# Minibinder variants against the SWIRM domain of Arabidopsis thaliana transcriptional adapter ADA2a

Target sequence: PRIYSGLDTWDVDGLLGADLLSETEKKMCNETRILPVHYLKMLDILTREIKKGQIKKKSDAYSFFKVEPSKVDRVYDMLVHKGIGDST

Starting binder sequence: MSLKEQLKEIVLEFVPQIEELAESMSDDEIRALARAGARGLSPEDARLVDEVAEEVMKEAGMENRSKRFRRRFLRLARAEIAQELKAMQ

Co-folded model of the target and the binder:
């Protein structure tokens, strides 16, 4: 559980969708403060747009999302780790 | 700081993510999340969740979006707020 009053710990365990994430994915979402369901939707969008040829490199992804580029970078890196969006 | 203000402060950070979900999720996905969020809430907690969601929408500047968007945004916001509330208890 979260405690306001100076303890600023983010933990996605227990949030909707968290049970679908690997431990590595949870760690990334915890570090970047990304909701698990939003992370999963970002993967869907990135995969779709990469297959359409609209995203060819990390920076192409930024305009597809409302969140800051640093969060997009981390999700993109996770997708590459999964074998999509090969970083040639 | 009151419980209401704590919930609002936490959830306001996630508004860009909630906005994107309101734009991209299917109605079935949103309905499932809304159902999961509402499970186990007392009537008092449900009223608090509704109140916080409305305030988040206003403070985030989402009032001028379409009626469909606002409804979807509120459903998603309520689900997230409910889960935060449950986690605090």
């Amino acid at each position: 559980p979260r405690i306001y009053s100076g303890l600023d710990t983010w933990d996605v365990d227990g949030l909707l969708g968290a049970d679908l994430l690997s431990e590595t994915e949870k760690k990334m979402c915890n570090e970047t403060r990304i909701l698990p369901v939003h992370y999963l939707k970002m993967l869907d969008i990135l995969t779709r747009e990469i297959k359409k040829g609209q995203i060819k490199k990390k920076s192409d992804a930024y305009s597809f999302f409302k969140v800051e580029p640093s969060k997009v970078d981390r999700v993109y890196d996770m997708l590459v780790h999964k074998g999509i969006g090969d970083s040639t | 700081m009151s419980l209401k203000e704590q919930l609002k402060e936490i959830v306001l950070e996630f508004v860009p993510q909630i906005e994107e979900l309101a734009e991209s999720m299917s109605d079935d996905e949103i309905r499932a999340l809304a159902r999961a969020g509402a499970r186990g809430l007392s009537p008092e907690d449900a009223r608090l969740v509704d109140e916080v969601a409305e305030e988040v929408m206003k403070e985030a500047g989402m009032e001028n979006r379409s009626k469909r968007f606002r409804r979807r945004f509120l459903r998603l916001a309520r689900a997230e707020i409910a889960q935060e509330l449950k986690a605090m208890q």

All structures and binding effects described here are computed predictions, not measurements.

## Contacts from helices 1 and 4

The first candidate changes L to N at position 21 in binder helix 1, where the leucine rests against target V37, H38 and K41. The mutation is predicted to be harmless but no improvement, so the starting design remains the parent sequence, the best so far on which each candidate is built. N21 touches only H38, with a hydrogen bond that may offset the lost packing.

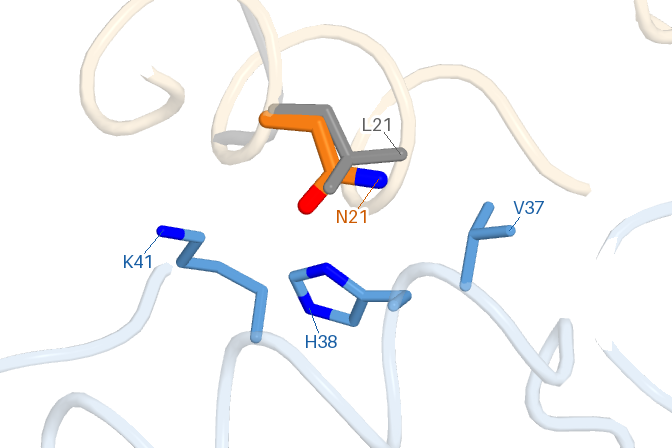
L to N at position 21, with the old side chain in gray, the new one in orange, and target V37, H38 and K41 in blue. Throughout, dashed lines are the polar contacts of just the one model drawn; a bond that most other predictions lack is treated as absent in the text.

In helix 4, Q to F at position 83 replaces a glutamine that touches target L16 and hydrogen-bonds to the backbone of target G14. The predicted effect is strongly negative, and Q83 stays. The ring lies against target G14 and L15, the binder shifts, and its F14 and Q17 lose their packing with target L35. Accommodating the ring may pull helix 1 out of place.

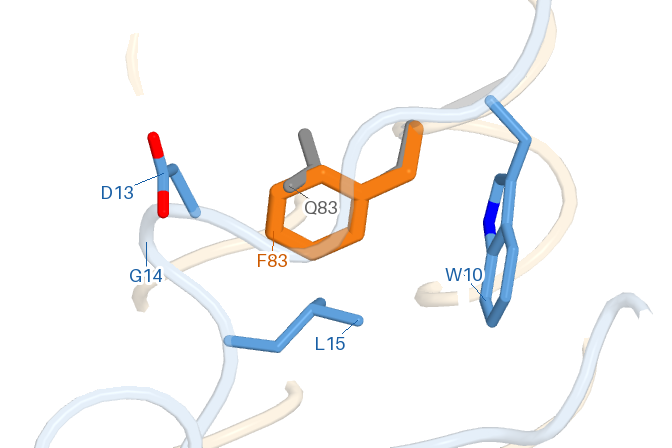
Q to F at position 83 near target G14 and L15, with the parent binder overlaid on the candidate.

Binder Q17, in helix 1, hydrogen-bonds to target H38 and the backbone of R33 and L35, while nestling against I34, L35 and H38. Changing Q to K at position 17 makes the design far less likely to bind, by the model, and is dropped. No reliable placement of the binder emerges, perhaps because lysine cannot both donate and accept hydrogen bonds as the amide does.

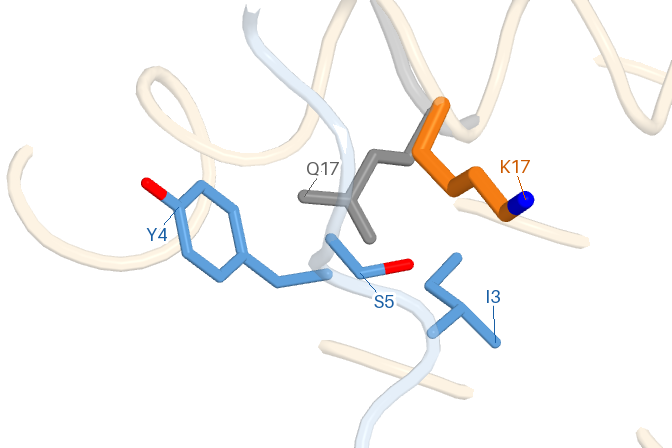
Q to K at position 17, with target I3, Y4 and S5 and the two binders overlaid.

Next, E to D at position 20 shortens a helix 1 side chain that hydrogen-bonds to target H38 and contacts F65. This is predicted to strengthen binding greatly, and the candidate becomes the parent sequence. D20 keeps those contacts and adds packing and a backbone hydrogen bond with target K66, although binder E23 loses its salt bridge to that lysine. The shorter side chain seems to fit better between H38 and the target's loop.

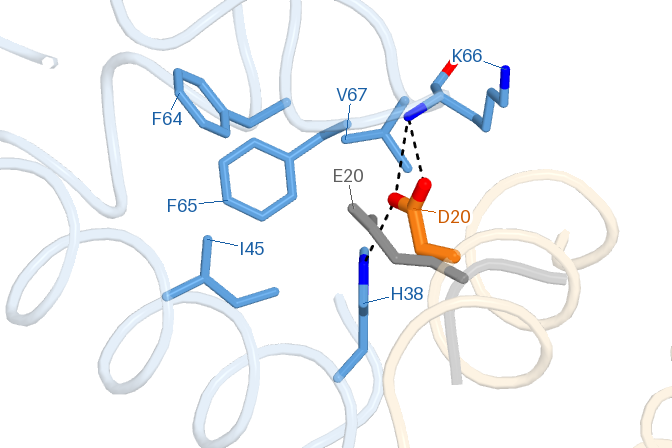
E to D at position 20 beside target H38, F65, K66 and V67.

Back in helix 4, E to T at position 80 alters a residue lying against target L35. The predicted effect is neutral, so E80 is retained. Threonine touches the same leucine, suggesting that this contact does not need a charge.

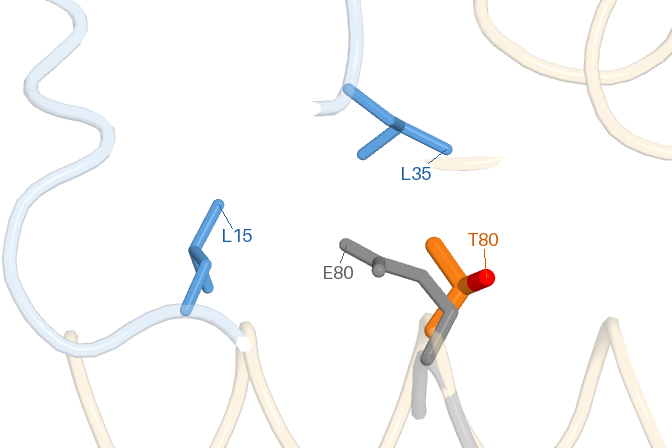
E to T at position 80 with target L15 and L35.

The mutation Q to D at position 17 puts a short acid in place of the amide that bonds to target R33, L35 and H38 and, in this parent, also touches V67. It is predicted to weaken binding and is not kept. D17 still bonds to H38 and the L35 backbone, but loses R33, I34 and V67. Aspartate probably lacks both the reach and the donor group needed for the R33 backbone.

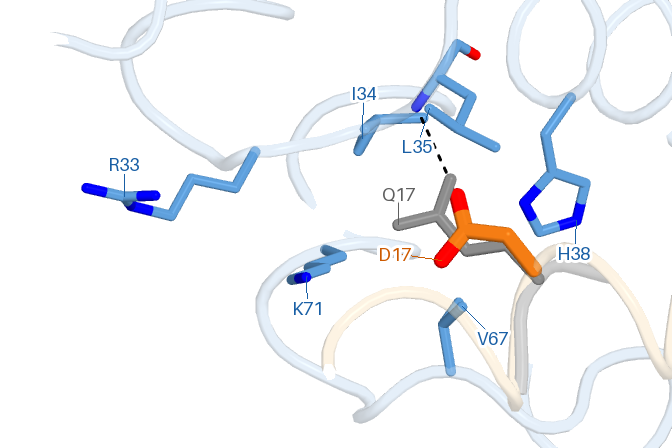
Q to D at position 17 among target R33, I34, L35, H38 and V67.

## Helix 2 and target L16

Binder A36 touches target L16, and A to L at position 36 enlarges it. By the model, this candidate is about as likely to bind as the parent sequence, which stands. The leucine still meets only L16, so its extra carbons apparently add little.

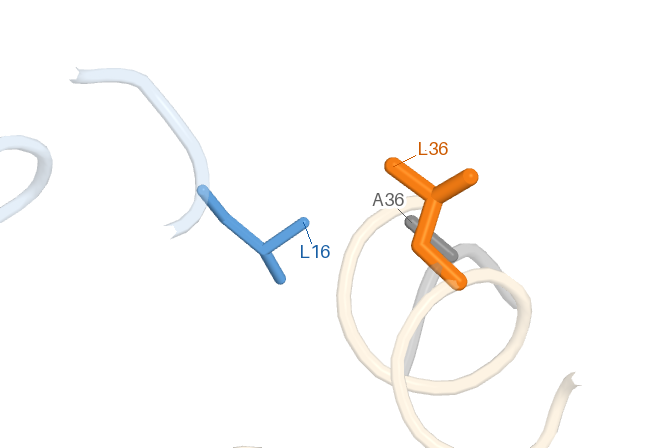
A to L at position 36 next to target L16.

With A to F at position 36, an aromatic ring takes over the same contact. Predicted binding hardly changes, and the alanine stays. F36 also reaches only target L16, while binder Q83 loses its contact with that residue. The site looks like an open edge that tolerates bulk without rewarding it.

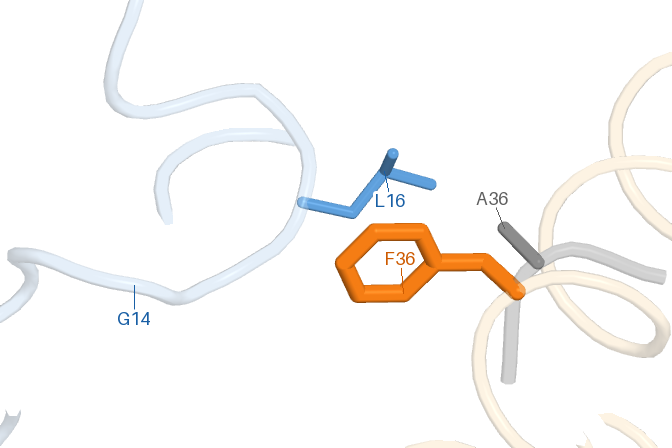
A to F at position 36 near target G14 and L16.

## Helix 1 and the target loops around R33 and K66

The mutation F to W at position 14 enlarges a ring that sits against target W10, R33 and L35. It is predicted to be harmless, without a gain that would carry it forward. Tryptophan gives up R33 but holds W10 and L35, so either aromatic residue appears able to cover this hydrophobic patch.

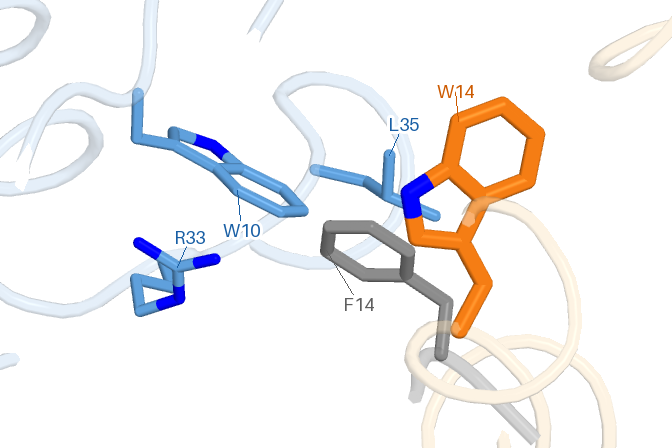
F to W at position 14 with target W10, R33 and L35.

Binder P16 leans on target K66 and V67. Changing P to W at position 16 is predicted to be very harmful, and the proline remains. The tryptophan only grazes those two residues, while binder F14 loses target R33 and binder Q17 loses target V67. The large ring likely cannot settle where the compact proline fits.

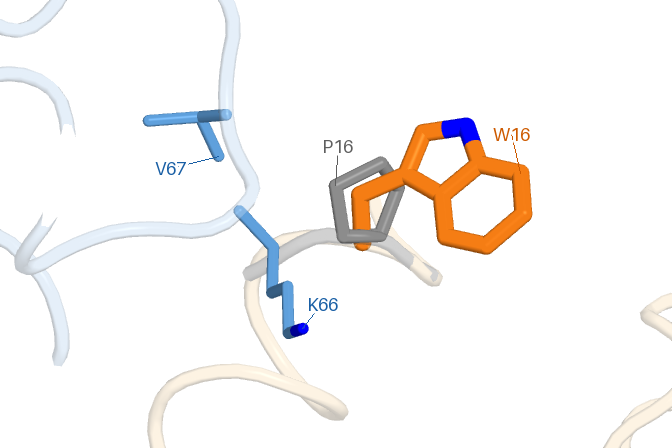
P to W at position 16 beside target K66 and V67.

The next candidate, D to N at position 20, removes the charge from the residue bonded to target H38 and the K66 backbone. The predicted effect is negligible, and D20 is kept. Asparagine makes both hydrogen bonds and still touches F65 and K66. This suggests that aspartate's advantage over glutamate comes from its length, with charge mattering little.

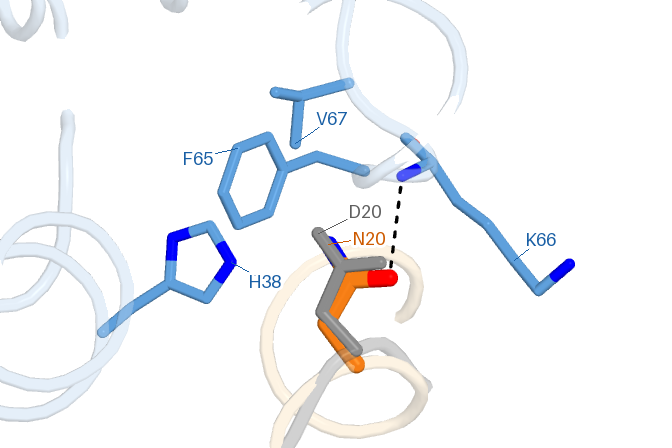
D to N at position 20 with target H38, F65, K66 and V67.

With F to E at position 14, an acid replaces the ring covering target W10, R33 and L35. Binding is predicted to weaken sharply, so the parent sequence is unchanged. The binder moves, E14 pairs with target K71, and binder Q17 loses its packing against target I34 and L35. The new salt bridge seems a poor substitute for a hydrophobic anchor.

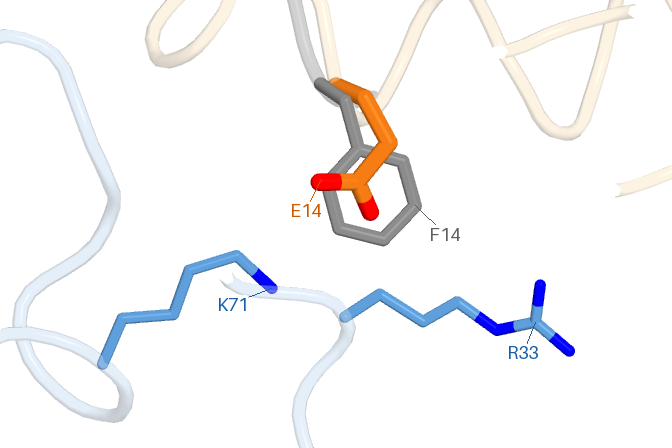
F to E at position 14 with target R33 and K71, the parent binder superimposed on the candidate.

Binder E13 lies along target R33 and forms a salt bridge with it. Shortening it, E to D at position 13, leaves the design about equally likely to bind, by the model, and E13 stays. Aspartate preserves the salt bridge without the packing, so the charge pairing may be enough here.

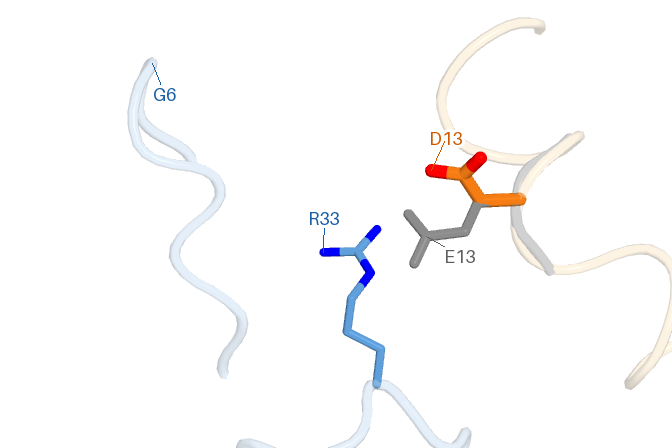
E to D at position 13 near target G6 and R33.

## Helix 4 and the patch around target W10

The mutation E to L at position 84 replaces a glutamate that only brushes target Y4, W10 and L15. It is predicted to be slightly helpful and joins D20 in the parent sequence. Leucine makes fuller contact with all three, plausibly because a nonpolar side chain suits this largely hydrophobic surface.

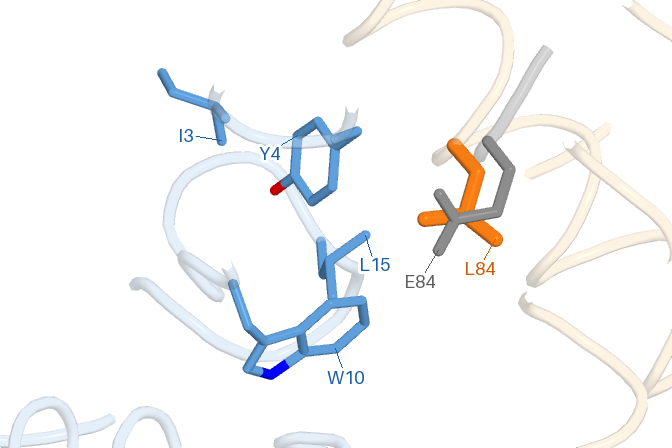
E to L at position 84 among target I3, Y4, W10 and L15.

From there, L to F at position 84 exchanges the leucine on target Y4, W10 and L15 for a ring. The predicted effect is positive, and F84 is carried forward. It keeps W10 and L15, leaves Y4, and reaches target I3 and L35, while binder Q83 gains a hydrogen bond to the target L16 backbone. The broader side chain probably fills the patch more completely.

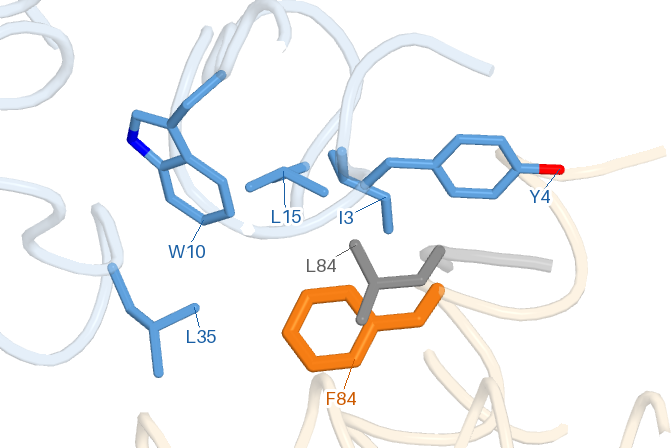
L to F at position 84 with target I3, Y4, W10, L15 and L35.

## Helix 1 at target K66 and V67

Changing P to A at position 16 trims the residue resting on target K66 and V67. This is predicted to be neither helpful nor harmful, and P16 is retained. Alanine keeps both contacts, and elsewhere binder F84 trades target L35 for Y4. Set beside the tryptophan result, this implies that small size matters more than the proline ring.

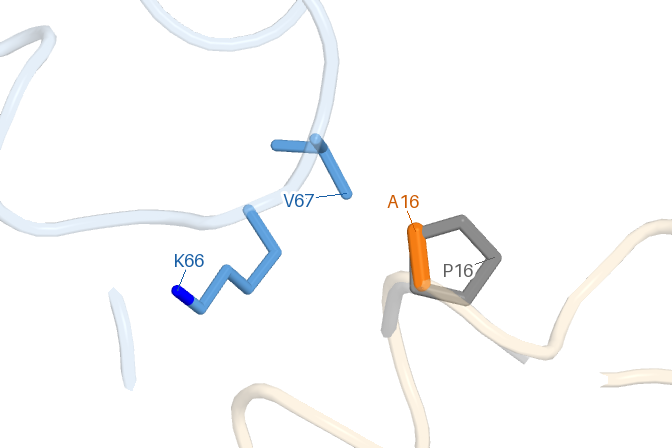
P to A at position 16 beside target K66 and V67.

## The whole interface

The best design carries E to D at position 20 and E to F at position 84. By the model, it is far more likely to bind than the starting design, and its interface is predicted with confidence.

Final binder sequence: MSLKEQLKEIVLEFVPQIEDLAESMSDDEIRALARAGARGLSPEDARLVDEVAEEVMKEAGMENRSKRFRRRFLRLARAEIAQFLKAMQ

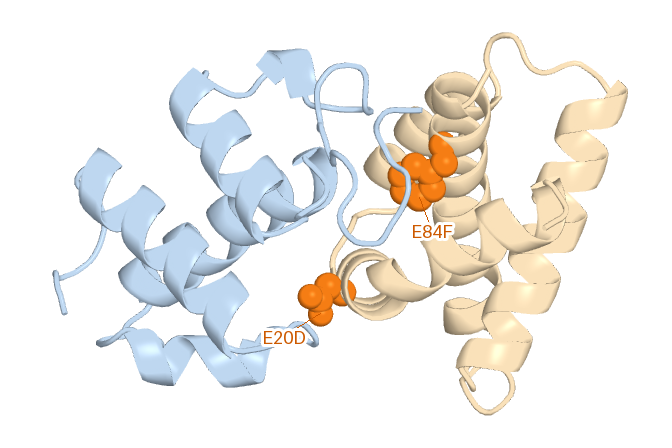
The final complex, with the target in pale blue, the binder in pale orange, and side chains that differ from the start as orange spheres.

The predictions favor a binder whose helix 1 makes closely fitted hydrogen bonds. Glutamine at position 17 engages target H38 and the backbone of R33 and L35, and a short D or N at position 20 links target H38 to the K66 backbone. They also favor aromatic cover around target W10, with F or W at binder position 14 and F at 84. Position 16 does best with a compact P or A, and either acid at 13 pairs with target R33. Binder positions 21, 36 and 80 tolerate the replacements tried.

The changes to avoid, on these predictions, are an acid at position 14, a bulky ring at 16 or 83, and K or D in place of the glutamine at 17.